# A minibinder on the helix and strands of an RNA 2',3'-cyclic phosphodiesterase

The surface our binder covers has two parts. One is a helix, where charged side chains alternate with small hydrophobic patches and a phenylalanine ring. Beside it lie strands that offer glutamates and exposed backbone. Both belong to our target, a bacterial RNA 2',3'-cyclic phosphodiesterase.

Here is the target: MIRLFAAIPIPEDIRSRLYDLRGGVSGAKWVARENYHLSLRFIGEVDQGVARDIDAALFRVRAPAFSVELSGVGYFGKGAKARILWAGVAACDALGHLQSKIEVALMGAGLTEEHRKYAPHVTMARLKRPDGARLDAYVGNHAGFHTGPIPVDRFVLYSSFLSRSGAIYTPEAEYGLSDAA

And here is the starting minibinder, 75 residues long: NRRLREEREYLFARLASFSRIAERRGEEPSSPSEFGRAFRKRSHGFLYEAALEFFRRQGRESEFEEYVESLIRRR

A model of the two together, with the target as the first chain:
């Protein structure tokens, strides 16, 4: 069984800027610098044959290259039950279109449909019983975070393994996007 | 035959994908045997054997080896 997800890799200079946002949130377990990614679709545990079918389906996805911008910070969850602290993604039709094509391809490979609306973000920390006031102060203090355009010319199929020192993400395959006009 | 062309294209694309990933990680194999060993260690490592078997069945193993060597050489 292989645990898989599809994502856009974050360039090194942007990883450094995300890394610099660490601190000031109680109960935060900050994502390792090497683990930043813009998720497209969590897949979960699959056997080797299904993993091959997924790779073949993703290989056939066709979409133009585009740019995204990271913008602001936020979190999922409420108060002390907030679970994920993230950097936001400025509205981007091309990102939504790519995600939709990936969803269709994966359903064609036999995966069940993702029912939740796609909410683009880059996870910065997982939260365990955070102090809500400090969390809100953090979000306010970083509301001005913006990266400018980040070129996206590929997406990656990652495997994940949970070690004692944290998650290890291994790029298993990459899929190119066509030149933008 | 269309089916054979599509399978060949897919398998070559998987080798190229691995090569680009290895390059980005500073783990570039320097020979076809190192390439094969490194690819087999991946979660999709079984695709290397499938690719080799596909070309062997076609009597085209040398084409497979030439493509792997081209991935090792810089463009």
């Amino acid at each position: 069984m292989i645990r898989l997800f599809a994502a856009i890799p974050i360039p090194e200079d942007i990883r450094s800027r995300l890394y610099d946002l660490r601190g000031g949130v109680s109960g935060a377990k900050w994502v390792a610098r090497e683990n930043y990614h813009l998720s497209l679709r969590f897949i979960g545990e699959v056997d080797q044959g299904v993993a091959r079918d997924i790779d073949a389906a993703l290989f056939r996805v066709r979409a133009p290259a585009f740019s995204v911008e990271l913008s602001g910070v936020g979190y999922f969850g409420k108060g002390a039950k907030a679970r994920i602290l993230w950097a936001g993604v400025a509205a981007c039709d091309a990102l939504g279109h790519l995600q939709s094509k990936i969803e269709v391809a994966l359903m064609g490979a036999g995966l069940t449909e993702e029912h939740r609306k796609y909410a683009p973000h880059v996870t910065m920390a997982r939260l365990k019983r955070p102090d809500g006031a400090r969390l809100d102060a953090y979000v306010g203090n970083h509301a001005g975070f913006h990266t400018g355009p980040i070129p996206v010319d590929r997406f990656v199929l990652y495997s994940s393994f949970l070690s004692r020192s944290g998650a290890i993400y291994t790029p298993e395959a990459e899929y190119g996007l066509s030149d933008a006009a | 035959n269309r089916r054979l062309r599509e399978e060949r294209e897919y398998l070559f694309a998987r080798l190229a994908s691995f090569s680009r990933i290895a390059e980005r990680r500073g783990e570039e194999p320097s020979s076809p045997s190192e390439f094969g060993r490194a690819f087999r260690k991946r979660s999709h490592g079984f695709l290397y054997e499938a690719a080799l078997e596909f070309f062997r069945r076609q009597g085209r193993e040398s084409e497979f080896e030439e493509y792997v060597e081209s991935l090792i050489r810089r463009r």

Every structure and binding outcome here is computed, not measured.

## The first helix against the target helix

We begin with Glu9→Val/Tyr10→Phe/Phe46→Trp. In the binder's first helix, Glu9 grazes target Phe59, while Tyr10 hydrogen-bonds to Asp55 and rests against Asp55, Ala56 and Phe59. In its third helix, Phe46 lies on target Gln48 and Arg52. The predicted fit is far worse than that of the start. No reliable pose emerges. Losing the tyrosine hydroxyl may matter, but we cannot separate the three replacements.

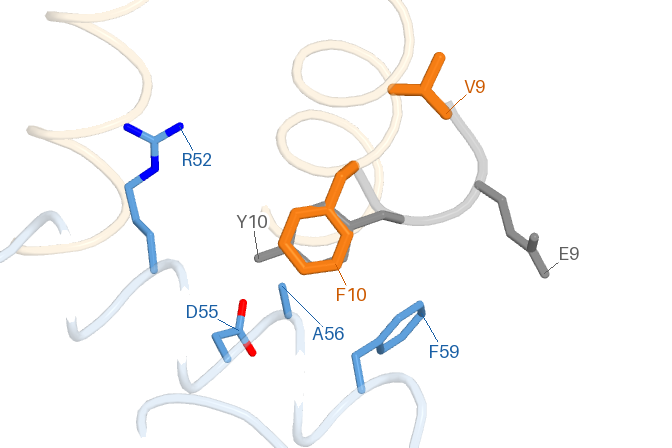
Tyr10→Phe and Glu9→Val, with old side chains gray, new ones orange, and target Arg52, Asp55, Ala56 and Phe59 blue. These views use one predicted model apiece and draw its polar contacts as dashes; only those that persist from model to model count as bonds in the text.

Arg14→Lys changes a first-helix residue that leans on target Asp55 and forms a salt bridge with it. Modeled engagement is greatly reduced relative to the start, and the binder cannot be placed with confidence. Lysine keeps the charge, so arginine's reach or its flat, hydrogen-bonding tip probably counts too.

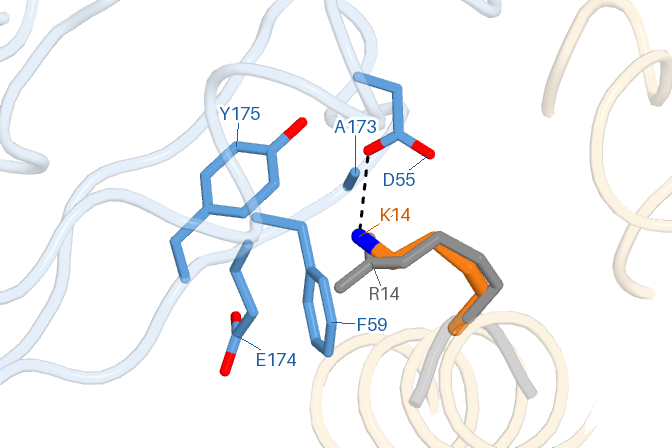
Arg14→Lys near target Asp55, Phe59 and Tyr175.

## The loop and the third helix

Ser43→Ala takes us to the binder's loop, where serine touches target Ile2 and Glu172, hydrogen-bonding to the latter through both backbone and side chain. The modeled complex suggests that this replacement tightens binding. Alanine keeps the packing and the backbone bond, so the hydroxyl may not repay the cost of shedding its water. This mutant becomes the best design so far.

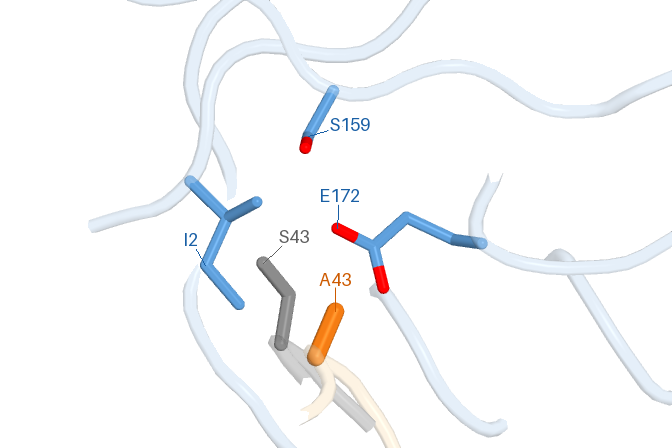
Ser43→Ala beside target Ile2, Ser159 and Glu172.

To that design we add Arg25→Gln/His44→Leu/Phe46→Trp. Arg25, in the first helix, rests on target Pro171; His44, in the loop, meets target Asp55 and Glu172; Phe46 covers target Gln48 and Arg52. Were the binder to take on all three, the expected result would be a large loss of binding. There is no dependable pose to tell us which is responsible, and none is kept.

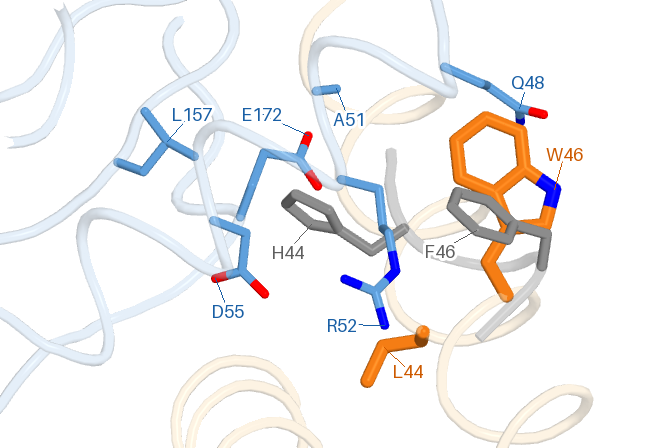
His44→Leu and Phe46→Trp laid onto the earlier design's pose, near target Gln48, Arg52, Asp55 and Glu172.

Now we examine His44→Leu/Phe46→Trp/Glu69→Arg. His44 and Phe46 start from those same contacts, and Glu69, in the fourth helix, has no lasting contact with the target. Predicted binding is greatly enhanced, and all three go forward. Leu44 lies against target Ala51 and Asp55, Trp46 stays on Gln48 and Arg52, and Arg69 finds no steady partner. Leucine plausibly suits the methyl group of Ala51, although no mutant isolates it. The contrast with the previous mutant suggests that losing binder Arg25 does the harm there, though an indirect benefit from Arg69 remains possible.

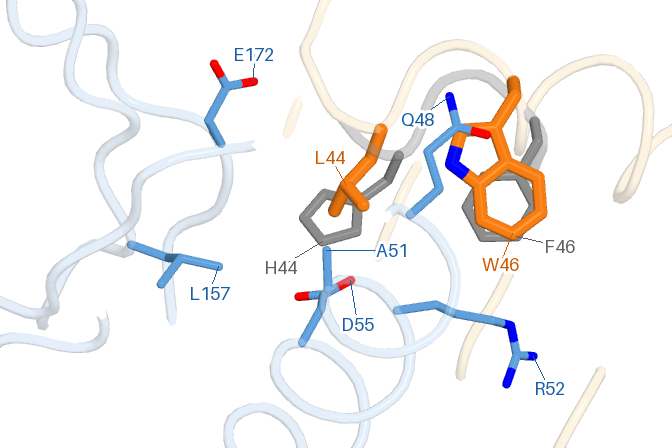
His44→Leu and Phe46→Trp with target Gln48, Ala51, Arg52 and Asp55.

Trp46→Ser swaps the large ring on target Gln48 and Arg52 for a small polar group. The computed fit is better than that of the best design so far, so serine stays. It only brushes those two residues. Meanwhile, binder Leu44 gains contact with Arg52, and binder Ile21 with target Glu172, while Arg52 loses its salt bridge to binder Glu7 and its contact with Tyr10. Removing bulk may let the binder settle a little differently.

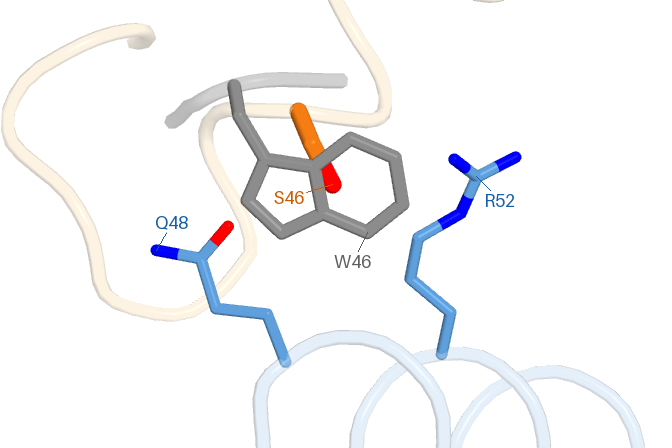
Trp46→Ser opposite target Gln48 and Arg52.

## Across the target's strands and helix

Ile21→Gly removes a first-helix side chain that spans target Pro171, Glu172, Ala173 and Glu174. Predicted engagement falls far below that of the best design so far, with no trustworthy pose. Glycine probably costs us twice, since it leaves that strand uncovered and tends to destabilize helices.

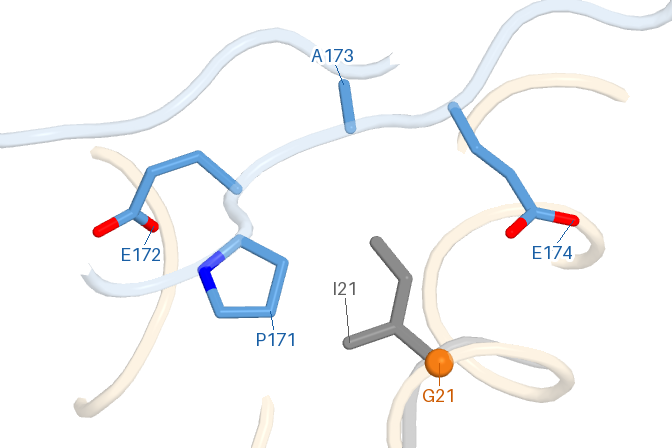
Ile21→Gly laid onto the earlier design's pose, over target Pro171 through Glu174.

Next comes Arg14→Met/Arg24→Met/Leu44→Phe. Arg14 pairs with target Asp55. Arg24, further along the first helix, pairs with target Glu174 while lying against the like-charged Arg154. Leu44 touches target Ala51, Arg52, Asp55 and Glu172. The modeling suggests that this combination loosens binding greatly, and it yields no convincing pose. Methionine cannot form either salt bridge, and phenylalanine may crowd the loop, but their shares are unknown.

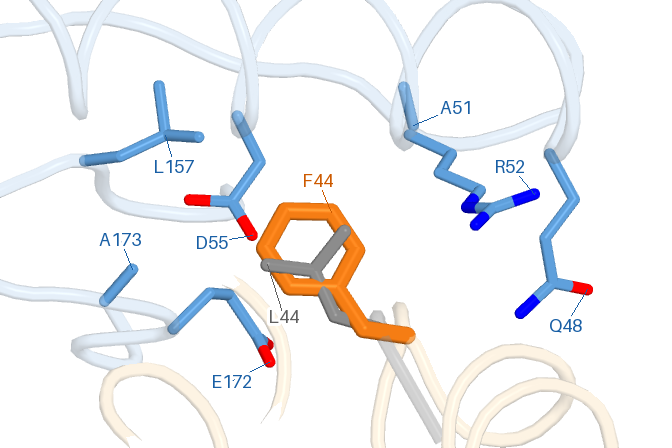
Leu44→Phe among target Ala51, Arg52, Asp55 and Glu172.

Tyr10→Lys replaces the ring that lies on target Ala56 and Phe59 and hydrogen-bonds to Asp55. If the binder adopted it, we would expect a large loss of binding. Lysine makes no stable target contact, despite the nearby acid. Binder Leu44 gains a backbone bond to target Glu172 but leaves Arg52, and binder Ile21 leaves Glu172. A flexible charged chain seems a poor substitute for a flat packing surface.

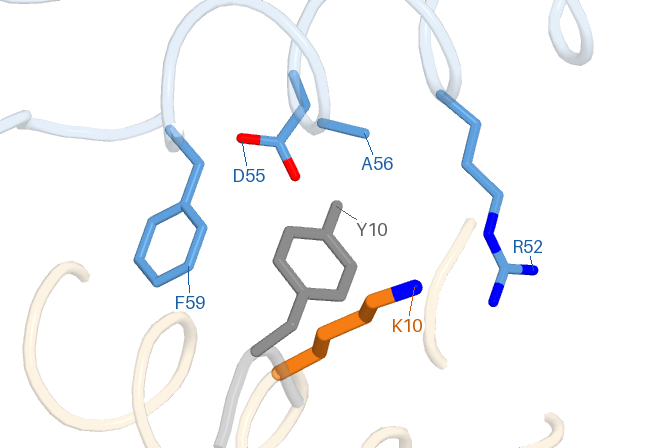
Tyr10→Lys near target Asp55, Ala56 and Phe59.

Here we consider Leu47→Ile, at a third-helix position resting on target Arg52. Computed binding is about the same, so we keep leucine. Isoleucine still meets Arg52, although binder Leu44 no longer does. Either hydrophobic shape can apparently lie along that arginine.

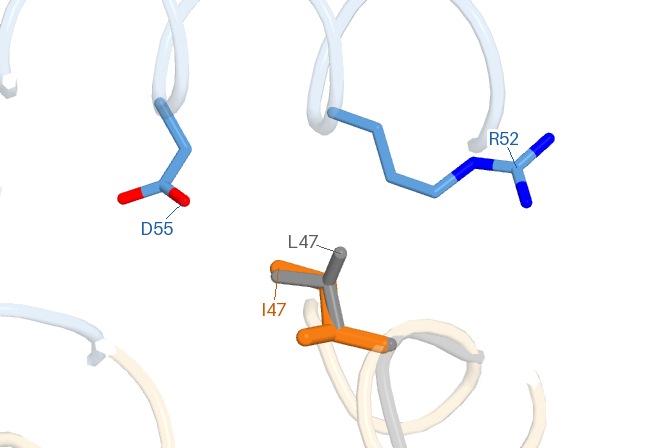
Leu47→Ile beside target Arg52 and Asp55.

Tyr10→His/Ala43→Ser/Ser46→Phe involves three sites: Tyr10 on target Asp55, Ala56 and Phe59, Ala43 on target Ile2 and Glu172, and Ser46 just reaching target Gln48 and Arg52. The predicted fit is far worse than that of the best design so far. Yet histidine keeps tyrosine's hydrogen bond and packing partners. Ser43 retains its backbone bond but loses its packing, Phe46 meets Gln48, and binder Leu44 comes away from target Ala51, Arg52 and Asp55. A displaced loop may be the cause, but we cannot blame any one replacement.

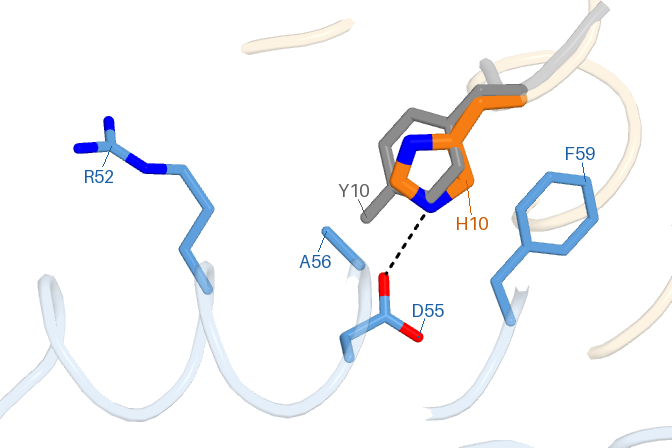
Tyr10→His with target Asp55, Ala56 and Phe59.

## Along the face of the first helix

Arg14→Trp puts an aromatic ring where arginine forms its salt bridge with target Asp55. Modeled engagement is greatly reduced, and no pose can be trusted. Since lysine also fares badly here, neither bulk nor charge alone appears to stand in for arginine.

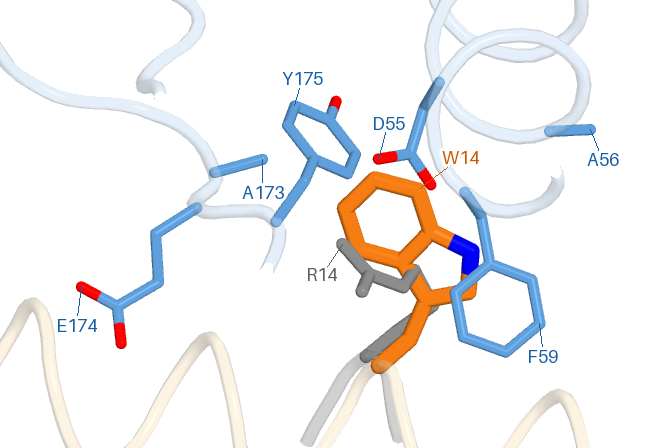
Arg14→Trp laid onto the earlier design's pose, near target Asp55, Phe59 and Tyr175.

Arg24→Trp replaces the arginine that pairs with target Glu174 and lies against Arg154. The modeled complex points to much looser binding. Tryptophan finds no lasting contact, and binder Arg25 loses target Pro171, although binder Arg14 now touches Phe59. Any relief from separating two positive charges is apparently outweighed by the lost salt bridge and packing.

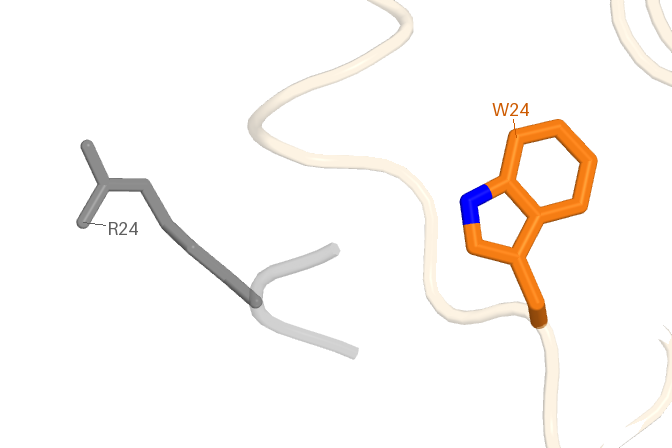
Arg24→Trp with the old binder laid onto the new pose and no target residue close enough to draw.

Tyr10→Val puts a short, branched side chain where the tyrosine meets target Asp55, Ala56 and Phe59. Were the binder to carry it, the predicted result would be a large loss of binding. Valine reaches only Phe59. Binder Arg42 gains a hydrogen bond to the backbone of target Pro171, but binder Arg20, Ile21 and Leu44 each lose some packing. Hydrophobicity alone seems insufficient without tyrosine's reach and hydroxyl.

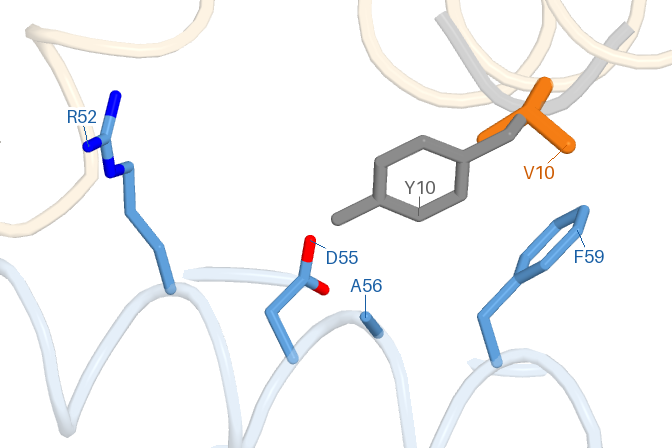
Tyr10→Val facing target Asp55, Ala56 and Phe59.

With Arg24→Gln, we examine a neutral polar residue in place of the arginine on target Glu174 and Arg154. Computed binding is greatly diminished. Glutamine hydrogen-bonds to Glu174, but the salt bridge and the Arg154 contact are gone, and binder Arg20 no longer lies against Glu174. Together with the tryptophan mutant, this suggests that the site favors a long, positively charged side chain.

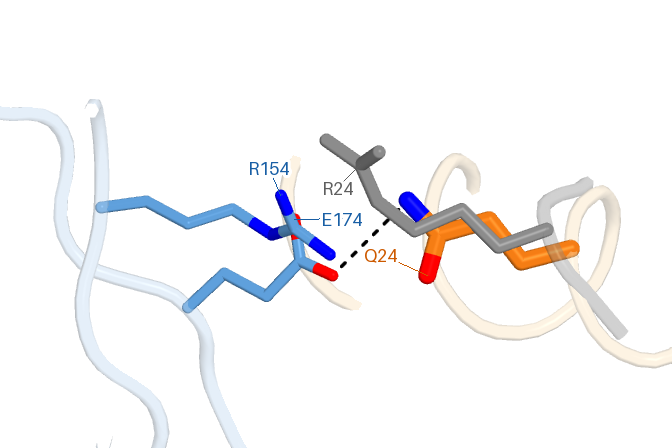
Arg24→Gln beside target Arg154 and Glu174.

## The whole interface

The best design overall carries Ser43→Ala/His44→Leu/Phe46→Ser/Glu69→Arg. It is predicted to bind far better than the start, with a confidently modeled interface.

Here is its sequence: NRRLREEREYLFARLASFSRIAERRGEEPSSPSEFGRAFRKRALGSLYEAALEFFRRQGRESEFEEYVRSLIRRR

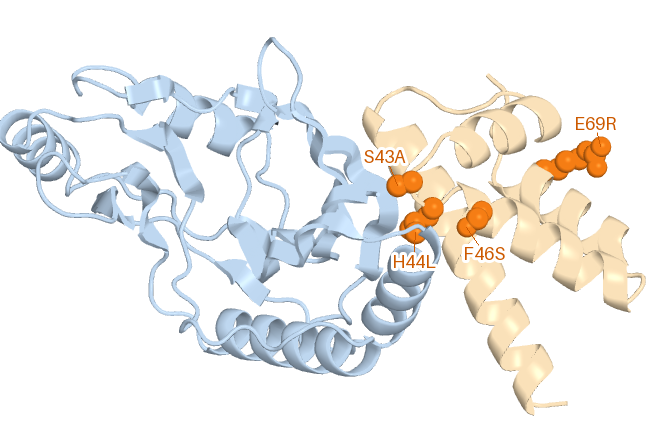
The final complex, with the target pale blue, the binder pale orange, and side chains that differ from the start as orange spheres.

So what does this target want? On the binder's first helix, the predictions favor Tyr10 to cover target Ala56 and Phe59 while bonding to Asp55, and Arg14 to pair with that same aspartate. They favor hydrophobic Ile21 across the target strand and Arg24 against its Glu174. Binder Ala13, Ser17, Arg20 and Arg25 complete this face, though none is tested alone.

In the loop and third helix, the predictions favor alanine at 43 with its backbone bond to target Glu172, and serine over tryptophan at 46. Leucine at 44 looks suitable, though its support comes from a combined mutant, and either leucine or isoleucine serves at 47. They argue against trading Tyr10 for lysine or valine, stripping away the side chain of Ile21, or replacing Arg14 or Arg24, even with a residue that keeps the charge at 14 or a hydrogen bond at 24.